# Mutations in a minibinder against Psychromonas glucokinase

A tyrosine on one strand of the target, met by side chains from two binder helices and the loop between them, was the landmark of this site. The target was a glucokinase sequence from Psychromonas, possibly a single domain of the enzyme, and the binder was an 87-residue minibinder. All structures were predicted, and the effect of each mutation came from comparing computed interfaces, so nothing was measured.

Target sequence: MLSVVADVGGTNIRLSVCDLETGELTKLREFACAEFITLDAALVQYFSTLQGEVKHLCIGIACPVENDHVVMTNLSWEFSKKSLKEKLKLESLYVINDYTAISLAVPQQFSLK

Starting binder: QKSLKEKRKEFIEKEAKKNGIDANILQLMFYPYAKLTLNPVKPVDKELYDDMNKVLNDSPDDEEVFKKVFIKFKGKEAWDKLIKILQ

Predicted starting complex, target first:
């Protein structure tokens, strides 16, 4: 069982497997967005390099993400969150604005004090 | 008025319910996401990235400190959008 975090920038997409207990990143890859027609093509290729099923995916994007249909006009990419989750057979898919995601990145240790 | 800690918790719980995601799983994904995005190999402004990493680890619930660091990192407009999203 694998968890993946992805950062979709204007030019590059960065992806990594993560350990949810420690926050450790492994198998970090960076691709030029121009190499792929769609976001799901980039994700399928990255997942194909992994040993195990990806169950949890969090994607940070610098565009509006509140609707099911997400449009990244600078990349000419668009997708439905529901369709992407089903295609990739994910248990959890979360798509969030990159600044918002960073602001939520609080280590769990502070919640114990 | 709600603290930043309370705003984060409520936002995560709301989003988890809305998206059918376990809230514990969802909240655990943001820290590794930040590690991915705040630790670039060649940061243009390394001090700004270091400061953001530090505040998230040391004093994330101190709203005045977090706001100051965040505004230096991404600007006042980004901060205003963030607060609107979290309310």
């Amino acid at each position: 069982m694998l968890s993946v975090v992805a950062d979709v920038g204007g030019t590059n997409i960065r992806l990594s497997v993560c350990d949810l207990e420690t926050g450790e990143l492994t198998k970090l890859r960076e691709f030029a967005c121009a190499e792929f027609i769609t976001l799901d093509a980039a994700l399928v290729q990255y997942f194909s390099t992994l040993q195990g099923e990806v169950k949890h995916l969090c994607i940070g994007i610098a565009c509006p993400v509140e609707n099911d249909h997400v449009v990244m006009t600078n990349l000419s990419w668009e997708f439905s969150k529901k369709s992407l989750k089903e295609k990739l057979k994910l248990e959890s898919l979360y798509v969030i604005n990159d600044y918002t995601a960073i602001s939520l990145a609080v280590p769990q240790q502070f919640s114990l004090k | 008025q709600k603290s930043l800690k309370e705003k984060r918790k409520e936002f995560i719980e709301k989003e988890a319910k809305k998206n059918g995601i376990d809230a514990n799983i969802l909240q655990l994904m943001f820290y590794p996401y930040a590690k991915l995005t705040l630790n670039p190999v060649k940061p243009v402004d390394k001090e700004l990235y270091d400061d953001m990493n530090k505040v998230l680890n040391d004093s994330p619930d101190d709203e005045e400190v977090f706001k100051k660091v965040f505004i230096k990192f991404k600007g006042k407009e980004a901060w205003d959008k963030l607060i609107k999203i979290l309310q």

The tyrosine, target Y94, was surrounded by binder E15, N19, I21, L26 and F30. Binder helix 2 ran on across the target's strands to D7 and R14, while helices 1, 3, 4 and 5 gathered around target Y99 to V106. Each candidate carried one mutation on the running best, which was initially the starting design.

## K74→V

The K74→V mutation in binder helix 4 decreased predicted affinity sharply. Lysine had lain against target Y99, whereas valine only grazed target I102, and binder R8 lost its hydrogen bond to the backbone of target S103. The short, branched valine probably could not replace the long aliphatic stem that lysine offered the aromatic ring.

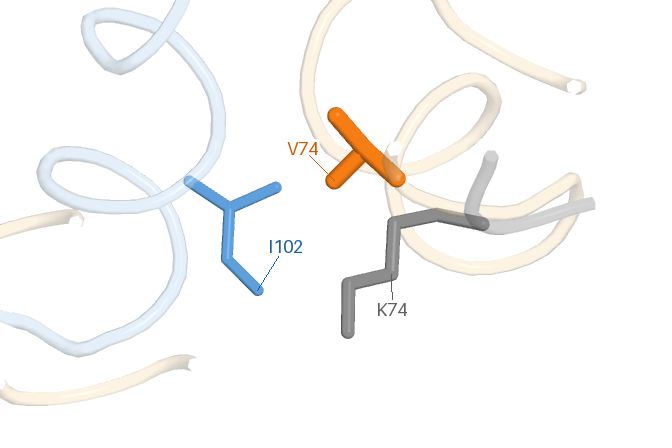
K74→V near target I102, with the old binder overlaid on the new pose, the old side chain in gray, the new one in orange and the target residue in blue. Throughout, dashed lines are the polar contacts of just the one model drawn; a bond that most other predictions lack is treated as absent in the text.

## S59→A

With S59→A, in the loop after binder helix 3, the candidate underperformed in silico. Serine had made marginal contact with target F110, and alanine settled against target Q109. Other contacts appeared, but binder Y31, P32 and K35 parted from target P107, V5 and L25, respectively. Those losses along helix 2 may have outweighed the gains.

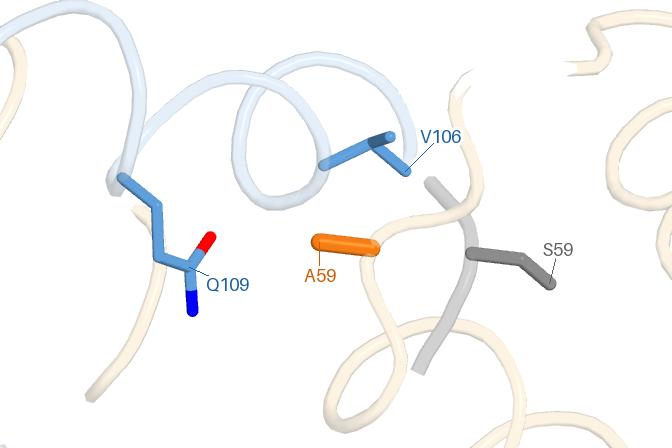
S59→A with target V106 and Q109, the old binder overlaid on the new pose.

## L38→V

Predicted affinity decreased with L38→V in binder helix 2. Leucine had rested on target I102, but valine lost that contact and merely brushed target R14. Although equally nonpolar in character, valine is a carbon shorter, which suggested that reach mattered here.

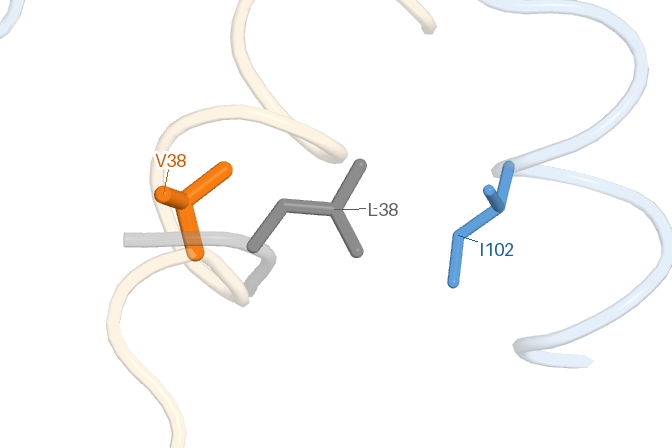
L38→V beside target I102.

## N57→V

The N57→V mutation in binder helix 3 left predicted affinity essentially unchanged and was not kept. Asparagine had skimmed target P107 and F110, and valine was just as loosely associated with target P107 and Q108. The position seemed too peripheral for a nonpolar replacement to bury much surface.

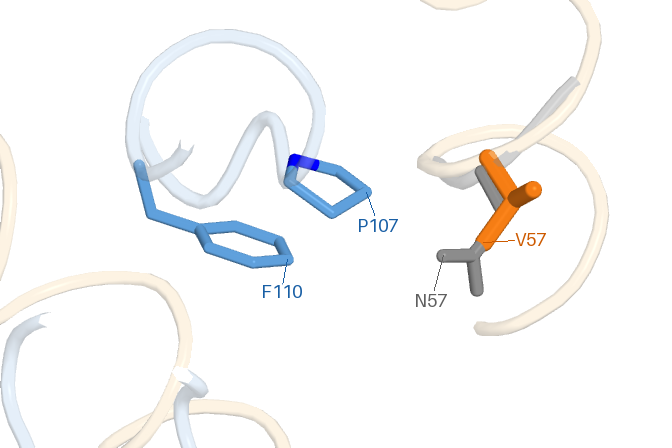
N57→V with target P107 and F110.

## L26→F

The candidate carrying L26→F in binder helix 2 underperformed severely in silico. Leucine had pressed against target Y94, but the mutant could not be placed reliably on the target, so no new contacts could be read. The larger, rigid ring may not have fitted among the side chains surrounding the tyrosine.

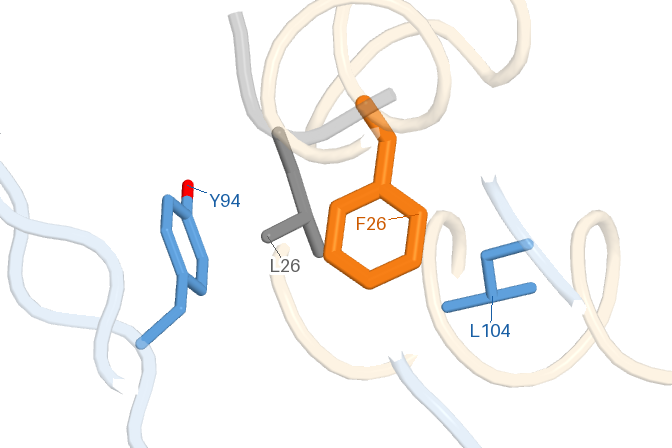
L26→F with target Y94 and L104.

## P60→F

In the loop between binder helices 3 and 4, P60→F caused a large decrease in predicted affinity. Proline had contacted target V106 and F110, while phenylalanine covered target A105, V106 and P107. Elsewhere, binder L38 lost target I102 and binder L28 lost target Q108. Exchanging a loop-stiffening proline for a bulky ring plausibly disturbed the wider fit.

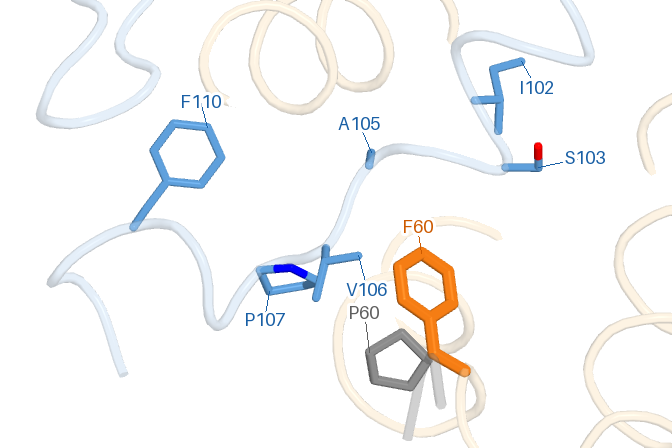
P60→F among target I102, S103, A105, V106, P107 and F110.

## K35→Q

The K35→Q mutation in binder helix 2 increased predicted affinity, and this candidate became the running best. Lysine had touched target L25 and donated a hydrogen bond to the backbone of target G23, and glutamine kept only the L25 contact. The contacts therefore did not explain the gain, although a neutral amide may be less costly to shield from water than a charged amine.

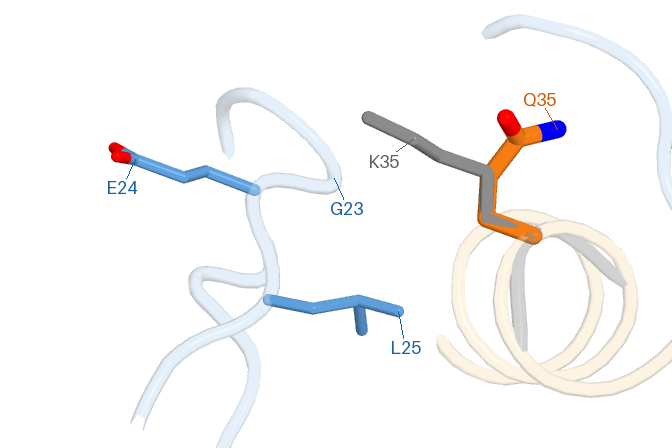
K35→Q beside target G23, E24 and L25.

## L82→V

With L82→V in binder helix 5, the candidate outperformed the running best in silico, and the mutation was carried forward alongside K35→Q. Leucine had sat against target T100 and S103, whereas valine met target Y99. Helix 2 also gained contacts: binder Q27 reached target S111, binder L36 reached target D7, and binder L28 formed a backbone hydrogen bond to target Q108. The smaller side chain may have let the binder seat more closely.

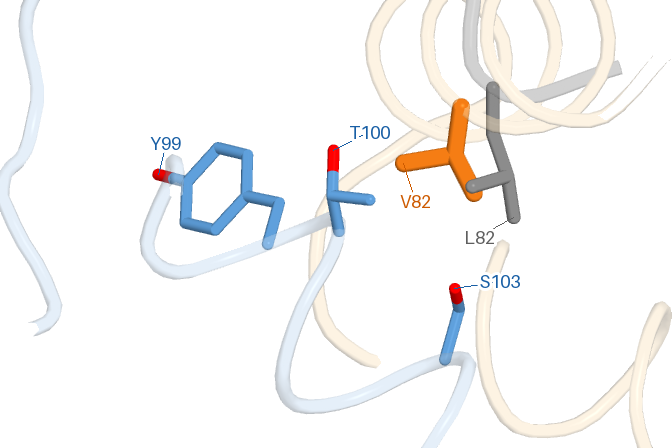
L82→V with target Y99, T100 and S103.

## R8→K

Predicted affinity decreased steeply when R8→K was made in helix 1 of the running best, now K35→Q + L82→V. Lysine preserved arginine's hydrogen bond to the backbone of target S103 and its contact with target L104, but no longer reached target V106. Binder I12 also lost target L104, and the hydrogen bond from binder L28 to target Q108 disappeared. Positive charge alone was apparently insufficient, perhaps because the broad, flat guanidinium group also served as a packing surface.

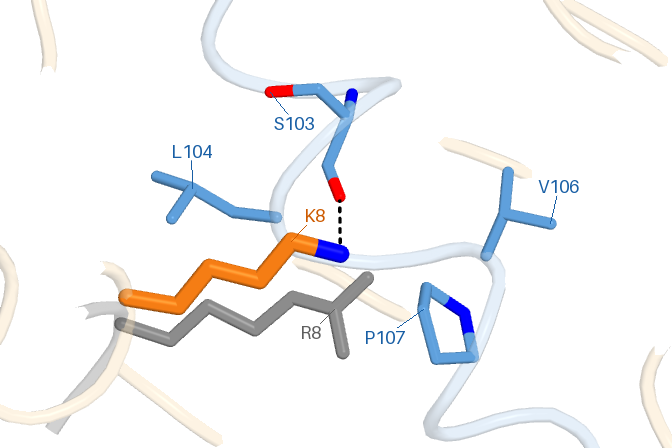
R8→K with target S103, L104, V106 and P107.

## R8→F

At the same binder position, R8→F underperformed by a wide margin in silico. Phenylalanine, whose side chain cannot donate the hydrogen bond to target S103, lay against target I102, A105, V106 and F110. The binder shifted on the target, and its F11 and I12 both left target L104. The new hydrophobic contacts seemed a poor exchange for the alignment of helix 1 seen with arginine.

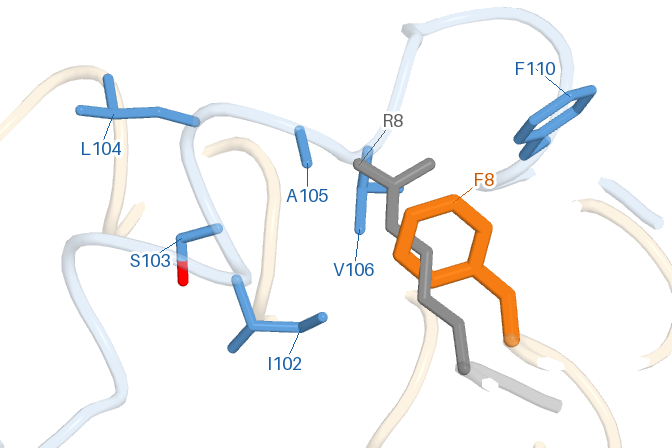
R8→F among target I102 to V106 and F110.

## F70→P

A large decrease in predicted affinity followed F70→P in binder helix 4. Phenylalanine had been only lightly in touch with target Y99, I102 and S103, yet the mutant yielded no dependable model of the complex. Proline lacks the amide hydrogen needed within a helix, so the damage was probably to the binder's own fold.

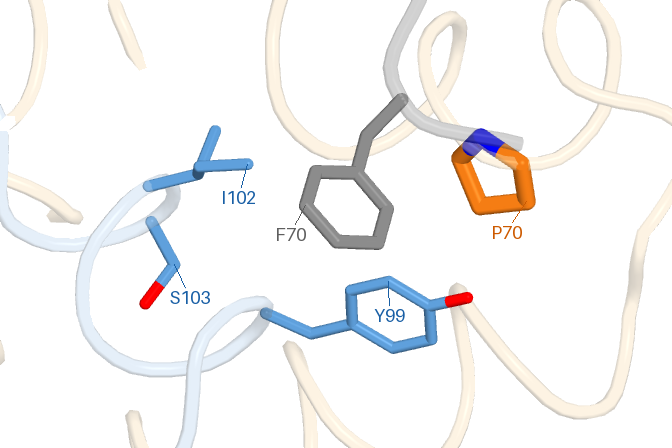
F70→P with target Y99, I102 and S103, the variant overlaid on the earlier design's pose.

## I12→L

The I12→L candidate, altered in binder helix 1, strongly underperformed in silico. Isoleucine had contacted target L104, but leucine met target F110, as did binder K5, R8 and K9. Meanwhile binder Q27 and L28 lost target S111 and Q108, respectively. Because the two side chains are isomers, the position of the branch likely mattered to how this end of the target was held.

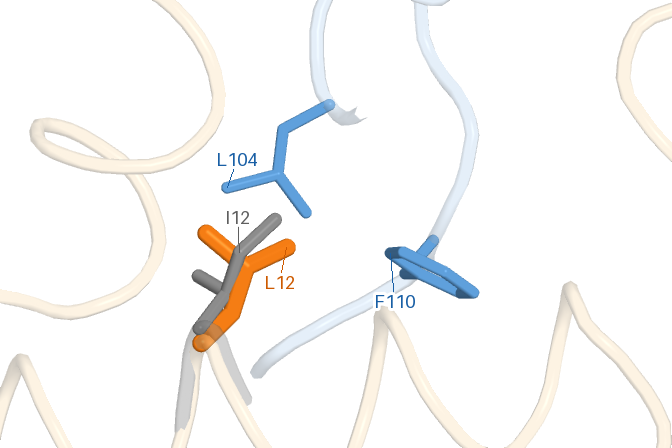
I12→L with target L104 and F110.

## L56→K

Introducing L56→K into binder helix 3 greatly decreased predicted affinity. Leucine had covered target A105, whereas lysine found no consistent partner, and binder L38 and M52 both lost target I102. A charged group was presumably ill suited to this nonpolar patch and loosened the packing around it.

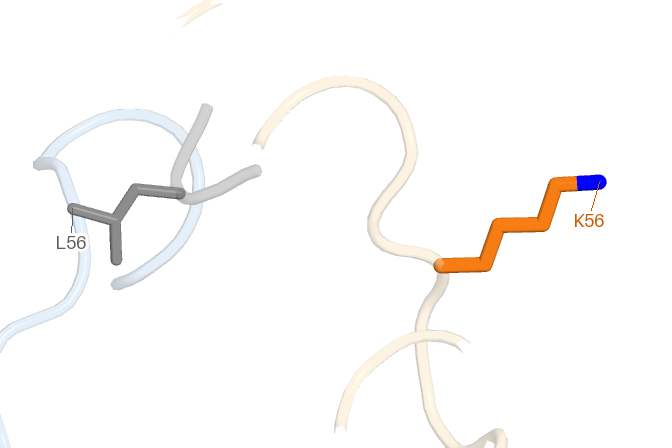
L56→K with the old binder overlaid on the new pose and no target residue near enough to be drawn.

## P32→S

In binder helix 2, P32→S underperformed heavily in silico. Proline had nestled against target C18 and G23, and serine touched target V5 and C18 while hydrogen bonding to the G23 backbone. However, binder F30 lost target A101, binder F11 lost target T100, and binder L28 lost its hydrogen bond to target Q108. Proline may have given helix 2 a shape that was worth more than the added polar bond.

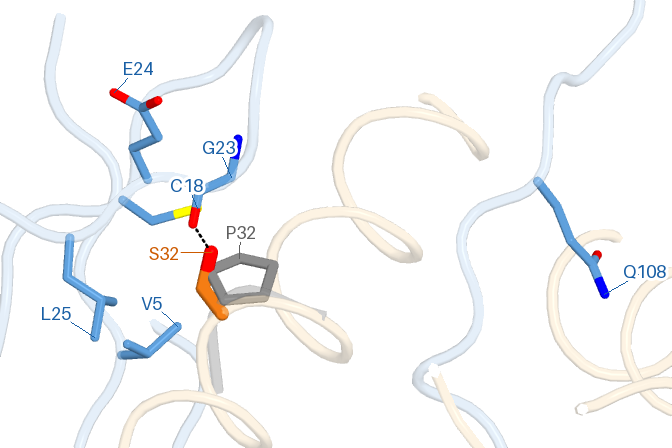
P32→S with target V5, C18, G23, E24, L25 and Q108.

## L26→S

The L26→S mutation in binder helix 2 brought a steep decrease in predicted affinity. Where leucine had supported target Y94, serine offered only a small polar group, and no trustworthy binding arrangement emerged. Together with L26→F, this suggested a need for a nonpolar side chain of about leucine's size and shape.

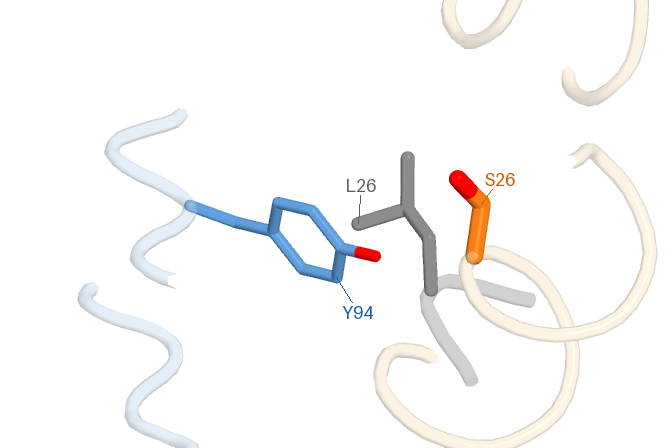
L26→S beside target Y94.

## L36→Y

With L36→Y in binder helix 2, predicted affinity decreased drastically. Leucine had been enclosed by target V5, A6, D7, R14, L25 and L28, with its backbone hydrogen bonded to R14. The mutant's position on the target was uncertain, but so enclosed a site probably lacked room for a phenol ring.

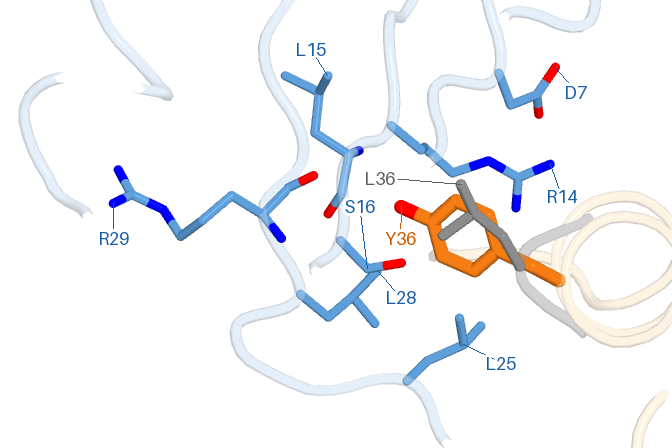
L36→Y among target D7, R14, L15, S16, L25, L28 and R29.

## E15→R

The candidate with E15→R in binder helix 1 greatly underperformed the running best in silico. Glutamate had lain along target Y94 and formed a hydrogen bond with it, and with arginine no credible complex was obtained. Arginine is longer, oppositely charged and unable to accept a hydrogen bond from the tyrosine hydroxyl, any of which could have contributed.

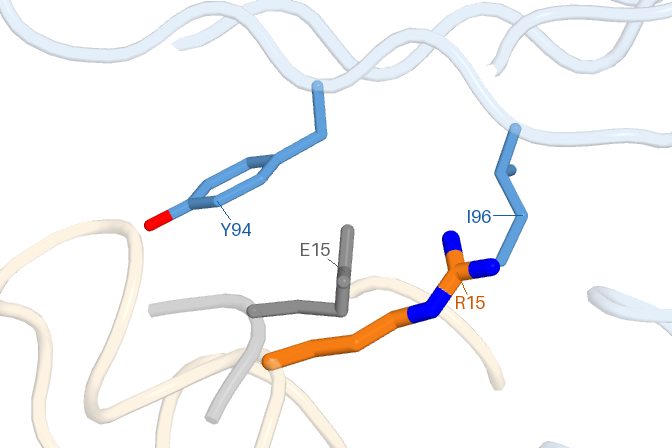
E15→R with target Y94 and I96.

## R8→P

Predicted affinity decreased sharply with R8→P in binder helix 1. Arginine had engaged target S103, L104 and V106, while the proline mutant had no well-defined binding mode. Proline removed the hydrogen bond donor and probably distorted the helix. Like lysine and phenylalanine, it lacked arginine's combination of reach, flat surface and polarity.

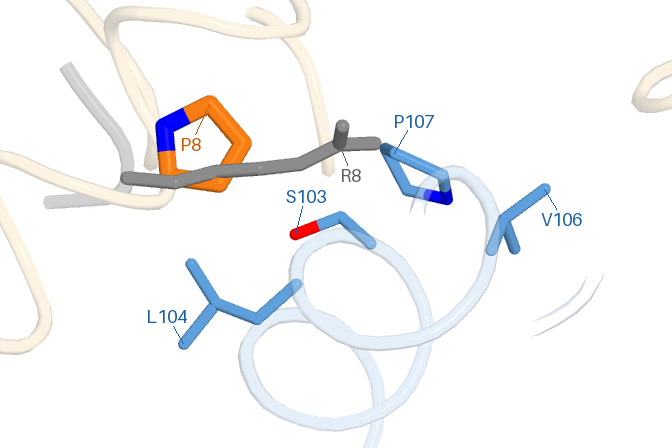
R8→P with target S103, L104, V106 and P107.

## K35→Q + L82→V

The best design overall was K35→Q + L82→V. It far outperformed the starting binder in silico, and its interface was predicted with confidence.

Final binder: QKSLKEKRKEFIEKEAKKNGIDANILQLMFYPYAQLTLNPVKPVDKELYDDMNKVLNDSPDDEEVFKKVFIKFKGKEAWDKVIKILQ

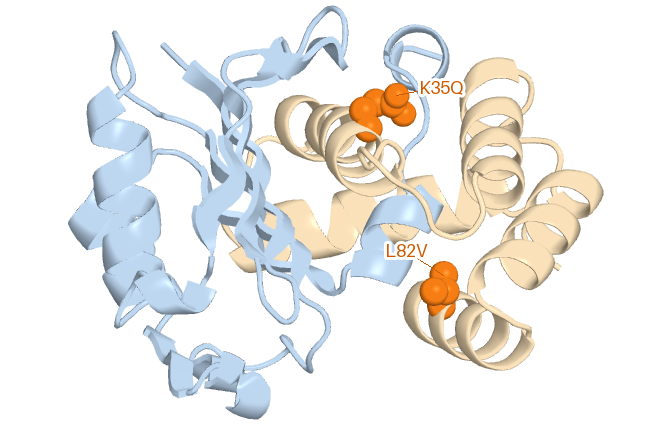
The final complex, with the target in pale blue, the binder in pale orange and the side chains of K35→Q + L82→V as orange spheres.

## What the predictions favored at this site

Binder helix 2 formed the center of the modelled interface. The predictions favored leucine at binder 26 against target Y94, proline at 32 beside target C18 and G23, leucine at 36 in the pocket by target R14, and leucine at 38 reaching target I102. Binder M29, F30, Y31 and Y33 also made extensive contact, including a hydrogen bond from Y33 to target D7, but were never varied.

Around that center, the preferred binder residues were glutamate at 15 to hydrogen bond with target Y94, arginine at 8 to engage target S103, L104 and V106, and isoleucine at 12 on target L104. Binder L56 and P60 suited the nonpolar target loop from A105 to P107, and the long side chain of binder K74 suited target Y99. The gains in predicted affinity came from modest changes: a neutral glutamine at binder 35 beside target L25, and a compact valine at binder 82 beside target Y99.

The predictions disfavored aromatic rings at binder 8, 26, 36 and 60, shorter side chains at 26, 38, 59 and 74, positive charge at 15 and 56, and new prolines within helices. Even the conservative R8→K and I12→L were poorly tolerated, and a new local contact tended not to help when established contacts were lost elsewhere.